# Designing a minibinder against a Sphingobacteriaceae response regulatory domain-containing protein

Target sequence: MQKISILAVGTNEKIMATILRLINQNPQWQGDIALSSETARALLLSANYNLILLGSGSDESKIRLILKDLGQNIPVVLHYGGGSGLLLCEINEALKPSSI

Starting binder: QRIRRRDRRIILRFERRFPEAFRRLMERLREEIRERRRRGLEGEEEEYEIFALLDDQVKELFKGESEEDVQEAFRFLKALARNFKFFKEWFRRQ

Computed backbone of the complex, before any changes:
């Protein structure tokens, strides 16, 4: 069974730890967190991700520029709230085929 | 400040389809915003904490409902979270 690999980027350490815990509770997901754009770039160079999750207040423009520089076409989703239901909704919406 | 147009449609549809759940979730949002303002606990983590509580409440209110209805409830919560600054201002005036 192949897991969905998620990179979560944000600057609030407590929020990001909670997000990682929620990701890892889902048996279909696995995750890494990056507390800075520099760490995000390093992880994108060393691993493959299906989705980037951005916490409120992160630098979306900088992350999209990093993806462009690396030639990677990974969906970027803004995460606005807490809880496993919201996270599932956000991730499922981002991974749906364009027909929806 | 106004609610995004797409999010307004999501919110109004949820109210029409699930009026009691809508009322309870909006009441909870108002209570949590006011309580944190009263205690001086507003901040970066405020939104995340509030929506973790609303997430749990949706799970309780929609236990046993269809997947489509549960998904609509979480899309409603996402629309609220995306517009959290609007609701903080709205509930301040009341």
């Amino acid at each position: 069974m192949q897991k969905i690999s998620i990179l979560a980027v944000g600057t609030n350490e407590k929020i990001m730890a909670t997000i990682l815990r929620l990701i890892n509770q889902n048996p279909q997901w696995q995750g890494d967190i990056a507390l800075s754009s520099e760490t995000a770039r390093a992880l994108l160079l060393s691993a493959n991700y299906n989705l980037i999750l951005l916490g409120s207040g992160s630098d979306e423009s900088k992350i999209r520029l990093i993806l462009k520089d690396l030639g990677q076409n990974i969906p970027v989703v803004l995460h606005y709230g807490g809880g496993s239901g919201l996270l599932l909704c956000e991730i499922n919406e981002a991974l749906k085929p364009s027909s929806i | 400040q106004r609610i995004r147009r797409r999010d307004r449609r999501i919110i109004l549809r949820f109210e029409r389809r699930f009026p009691e759940a809508f009322r309870r979730l909006m009441e909870r949002l108002r209570e949590e915003i006011r309580e944190r303002r009263r205690r001086g606990l507003e901040g970066e983590e405020e939104e995340y904490e509030i929506f973790a509580l609303l997430d749990d409440q949706v799970k309780e209110l929609f236990k046993g409902e269809s997947e489509e209805d549960v998904q609509e409830a979480f899309r409603f919560l996402k629309a609220l979270a995306r517009n959290f600054k609007f609701f903080k201002e709205w509930f301040r005036r009341q």

All structures and outcomes here are computed rather than measured, with each effect judged by comparing predicted interfaces.

## Round 1: E44Q and D55E

In binder helix 3, E44 hydrogen-bonds to target N12, and D55 to the backbone of target G85 and L86. Are E44Q and D55E bad news for binding?

Prediction: Yes, very bad news. The best design so far, called the parent, remains the starting binder.

The variant has no reliable docked position. The longer glutamate may fit the backbone poorly, but neither replacement is tested alone.

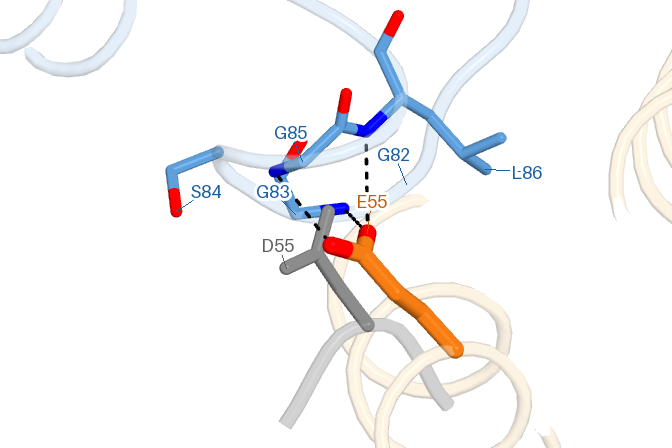
D55E beside target G82 to L86, with the old side chain gray, the new one orange and target residues blue. Each close-up shows one of several predicted models, with close polar atoms joined by dashes; the text counts only contacts that most of the models share.

## Round 2: E46D

Binder E46, in helix 3, makes no lasting target contact. Does E46D give the target a stronger partner?

Prediction: Yes, a stronger one. This becomes the parent.

D46 also stays clear of the target. Binder E45 gains packing against target K14, and binder K78 against target Y80, while binder L77 leaves target L86. Any benefit seems indirect.

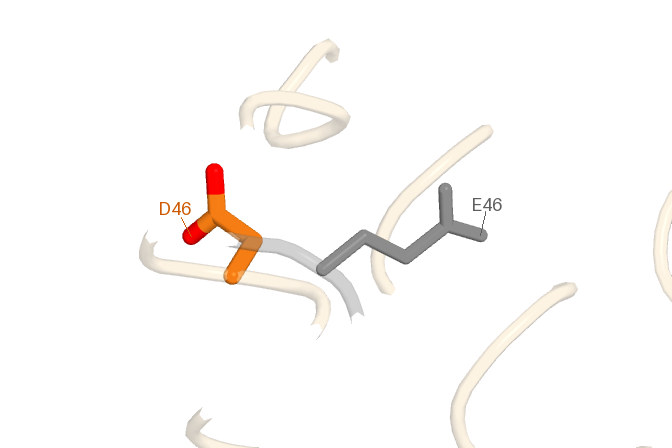
E46D, with no target residue near enough to draw.

## Round 3: Y48I

Binder Y48, in helix 3, lies against target I15, I19, H79 and G81 and hydrogen-bonds to H79. What does Y48I do to binding?

Prediction: It impairs binding severely. The parent stays.

I48 reaches only I15, and binder E45 loses target N12. Isoleucine is probably too short to span this patch, and its side chain cannot hydrogen-bond.

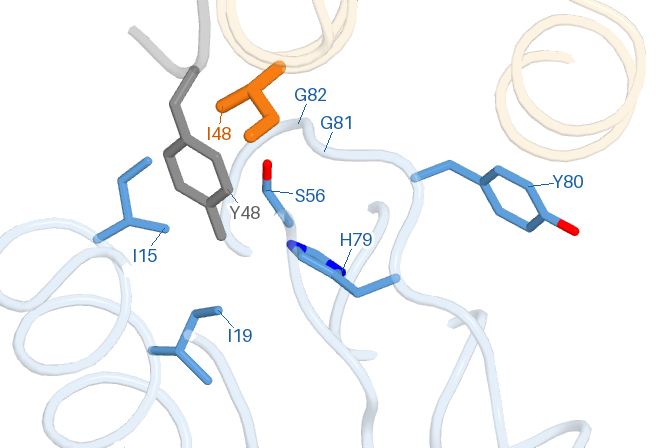
Y48I among target I15, I19, H79 and G81.

## Round 4: E44A

Binder E44 now hydrogen-bonds to target N12 and S56 and rests against N12 and I15. Is the binder improved by E44A?

Prediction: It appears not; little changes. The parent stays.

Alanine only grazes those residues. The lost bonds may be worth little because water can satisfy the same polar groups.

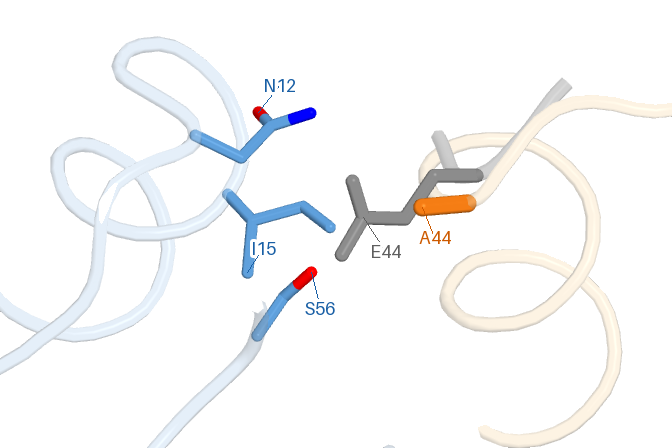
E44A near target N12, I15 and S56.

## Round 5: D55M and R82S

Binder D55 bonds to the backbone of target G83, G85 and L86, and binder R82, in helix 4, leans on target Y80. Do D55M and R82S loosen the binder's hold?

Prediction: Yes, greatly. The parent stays.

No dependable binding arrangement emerges. Methionine is a poor hydrogen-bond acceptor and serine may not reach Y80, so either could contribute.

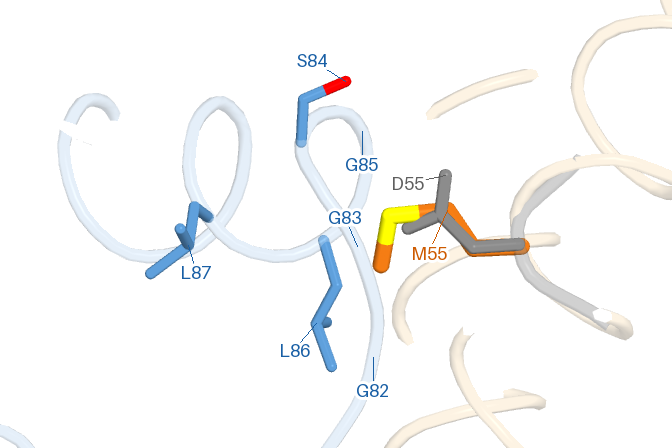
D55M, laid onto the parent's pose, beside target G82 to L87.

## Round 6: E45D

Binder E45, in helix 3, hydrogen-bonds to target N12 and packs against N12 and K14. Is E45D bad news for binding?

Prediction: Yes, it is bad news. The parent stays.

D45 keeps the bond but loses the packing. Binder Y48 also loses its bond to target H79, and binder E44 its bond to target S56. With the charge unchanged, glutamate's reach seems to matter.

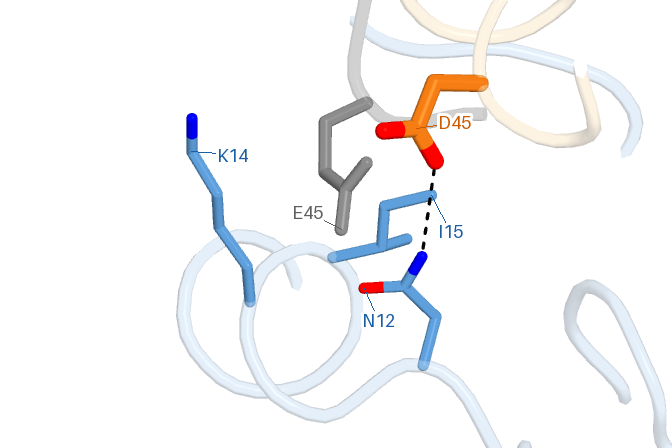
E45D near target N12, K14 and I15.

## Round 7: Q71A

Binder Q71, in helix 4, just brushes target C89. Does Q71A make a stronger partner?

Prediction: No, a roughly equivalent one. The parent stays.

Alanine brushes C89 too, though binder Y48 slips off target I19. The glutamine probably contributes little.

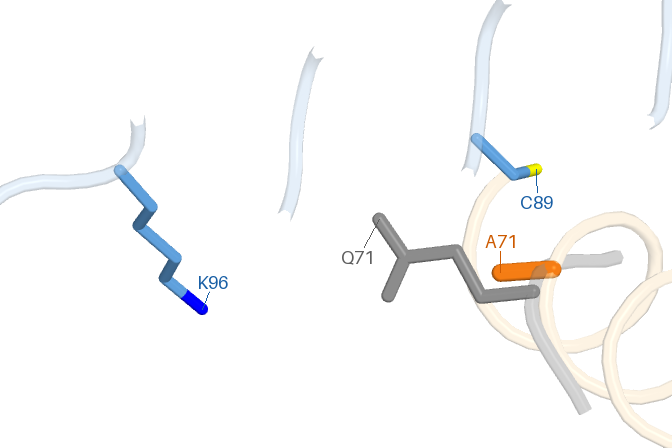
Q71A near target C89 and K96.

## Round 8: D55G

Binder D55 sits against target G83 and G85, bonding to their backbone and that of L86. How does D55G alone affect binding?

Prediction: It impairs binding severely. The parent stays.

The variant cannot be placed on the target with confidence. Aspartate probably caps the start of the target helix at S84 to L86, where backbone NH groups need partners. Glycine removes that cap and may also weaken the binder's helix.

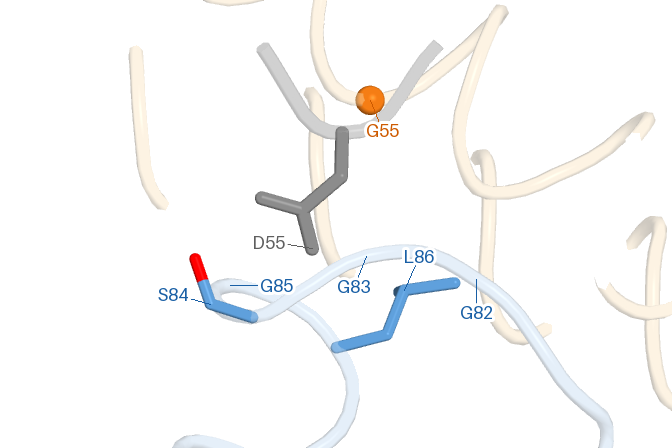
D55G beside target G82 to L86.

## Round 9: R36L and F86Y

Neither binder R36, in helix 2, nor binder F86, in helix 4, touches the target consistently. Is the binder improved by R36L and F86Y?

Prediction: It appears so. Both enter the parent.

The new residues also stay off the target, while binder D55 gains packing against target G82. The contacts do not explain the gain or show which replacement is responsible.

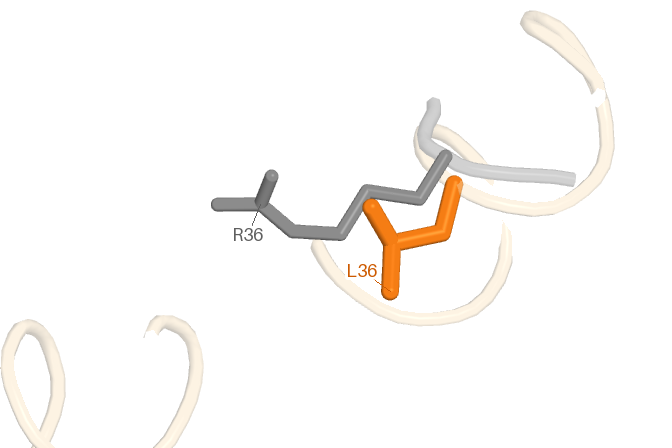
R36L, with no target residue near enough to draw.

## Round 10: F51D

Binder F51, in helix 3, rests on target G81. Does F51D reduce the binder's hold?

Prediction: Yes, sharply. The parent stays.

D51 touches target G81 and G82 and bonds to the G82 backbone, but binder D55 loses its G82 packing and G83 bond. A partly buried charge so near D55 may cost more than the new bond repays.

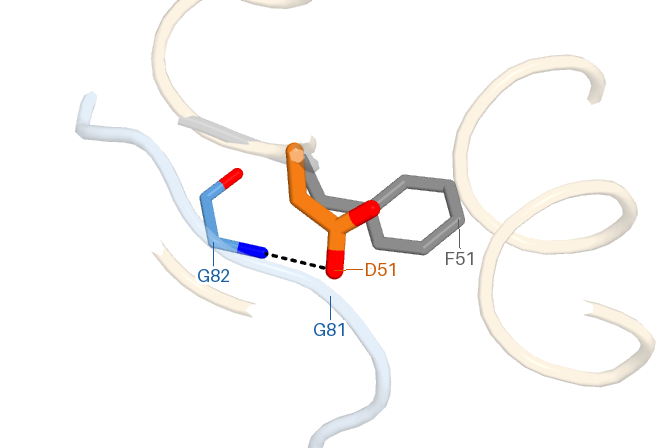
F51D against target G81 and G82.

## Round 11: K78H

Binder K78, in helix 4, forms a salt bridge with target E90, bonds to the target L78 backbone and packs against target Y80, L86 and E90. Is K78H bad news for binding?

Prediction: Yes, binding suffers. The parent stays.

Histidine keeps the backbone bond but loses Y80, and the salt bridge becomes a hydrogen bond. Binder D55 again loses its bond to target G83. Lysine's length and positive charge likely suit this site better.

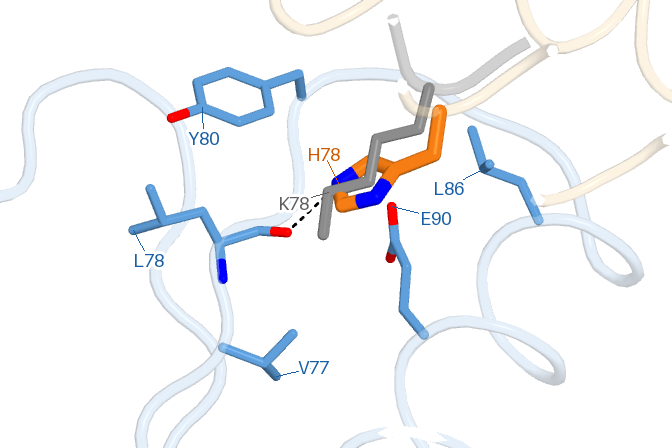
K78H among target L78, Y80, L86 and E90.

## Round 12: D55E and R82M

Binder D55 grips the backbone of target G83, G85 and L86, while binder R82 lies on target Y80. Do D55E and R82M make a stronger partner?

Prediction: No, a much weaker one. The parent stays.

E55 bonds to the backbone of target S84, G85 and L86, and M82 touches target L78 and Y80. However, binder K59 loses its bond to target S84, and binder K78 leaves target Y80 and L86. The longer acid may displace its neighbours, though R82M could share the blame.

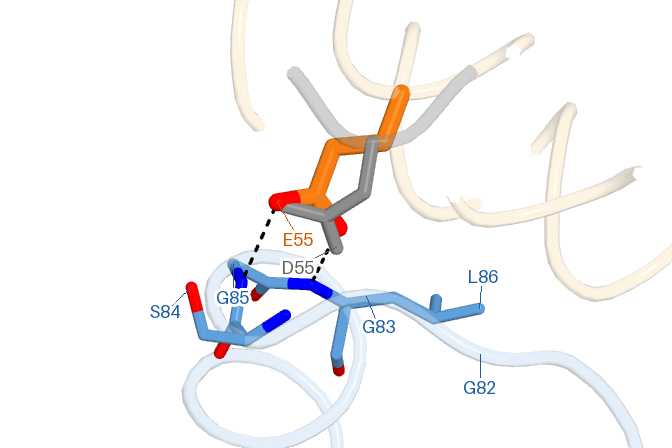
D55E beside target G82 to L86.

## Round 13: A52M

Binder A52, in helix 3, makes only glancing contact with target G82 and G83. What does A52M do to binding?

Prediction: It improves binding. This becomes the parent.

Methionine reaches T18 and L22 on a target helix. Its long, flexible side chain probably buries nonpolar surface that alanine leaves uncovered.

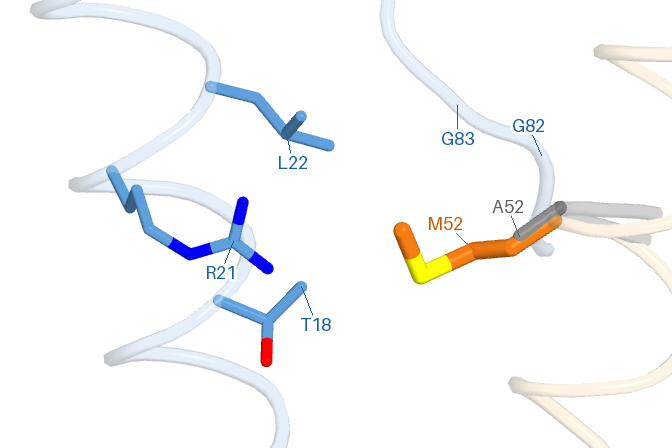
A52M near target T18, L22, G82 and G83.

## Round 14: F51G

Binder F51 still rests on target G81. Is the binder improved by F51G?

Prediction: It appears not; binding is about the same. The parent stays.

G51 scarcely meets target G82 and G83. Binder L77 regains target L86, while binder M52 loses target L22 and binder R75 its salt bridge to target E93. The ring seems dispensable here, suggesting that F51D suffers from what aspartate adds.

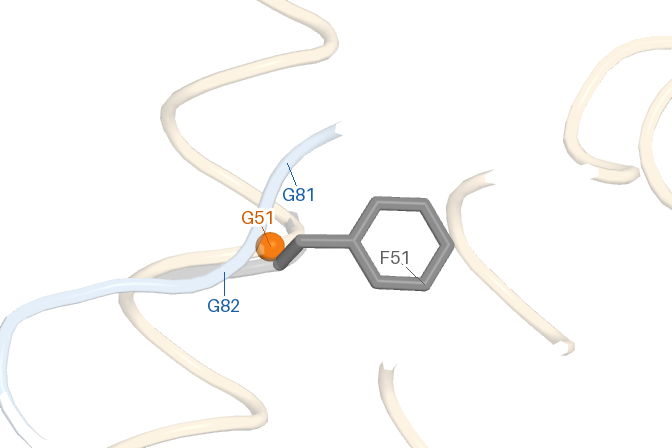
F51G near target G81 and G82.

## Round 15: F51Q and F74Y

Binder F51 touches target G81, and binder F74, in helix 4, covers target G85, L86 and C89. Do F51Q and F74Y weaken the hold?

Prediction: Yes, the hold is reduced. The parent stays.

Both new residues keep those contacts. Binder M52 again loses target L22, and binder R75 target E93, but F51G tolerates those losses. Burying an amide or a hydroxyl may be the cost, and the two cannot be separated here.

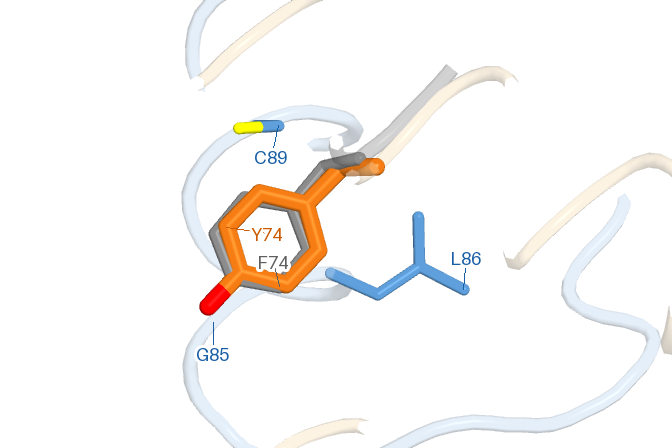
F74Y against target G85, L86 and C89.

## Round 16: E67A

Binder E67, in helix 4, has no persistent target contact. Is E67A bad news for binding?

Prediction: No, neither good nor bad. The parent stays.

A67 likewise stays clear. Binder Q71 gains a hydrogen bond to target E93, with no evident benefit.

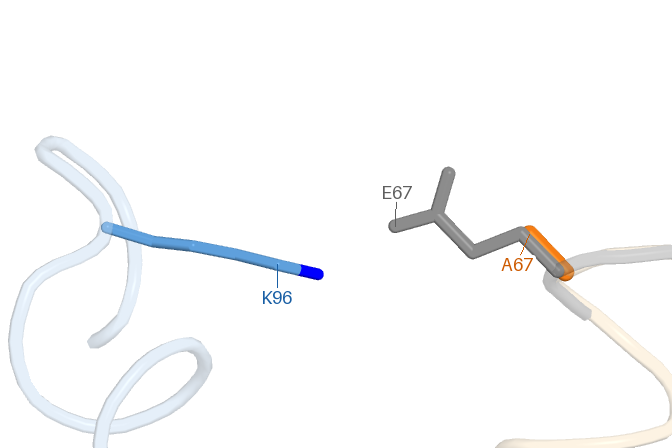
E67A near target K96.

## What the predictions favor

The best design carries R36L, E46D, A52M and F86Y. Its interface is modelled with confidence, and it is predicted to bind far better than the starting binder.

Final binder: QRIRRRDRRIILRFERRFPEAFRRLMERLREEIRELRRRGLEGEEDEYEIFMLLDDQVKELFKGESEEDVQEAFRFLKALARNFKYFKEWFRRQ

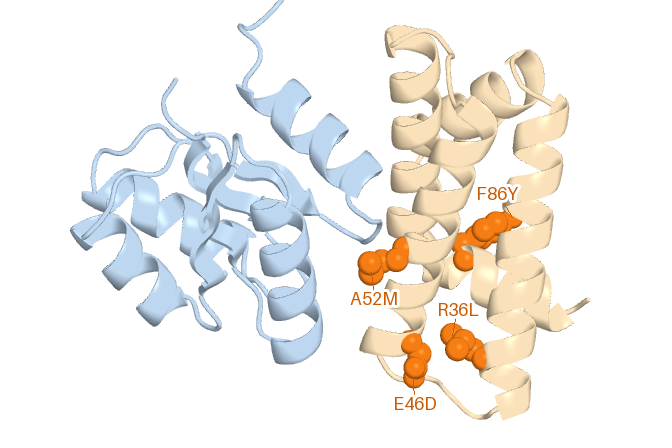
The final complex, with the target pale blue, the binder pale orange and side chains that differ from the start as orange spheres.

The predictions favor a binder whose helices 3 and 4 engage the target's glycine-rich loop and the helices beside it. On helix 3, they favor aspartate at 55 for the backbone of target G83, G85 and L86, and tyrosine at 48 for target I15, I19 and H79. Methionine at 52 adds nonpolar contact with target T18 and L22, and glutamate at 45 reaches target N12 and K14.

On helix 4, they favor lysine at 78, with the charge for target E90 and the length for target Y80. Binder F74 and R82 also contact the target, but neither is tested alone. Binder positions 44, 67 and 71 tolerate alanine, and 51 tolerates glycine.

The predictions argue against replacing D55, shortening the side chains at 45 or 48, removing the charge at 78 and putting an acid at 51. Added polarity at 51 and 74 together also fares poorly.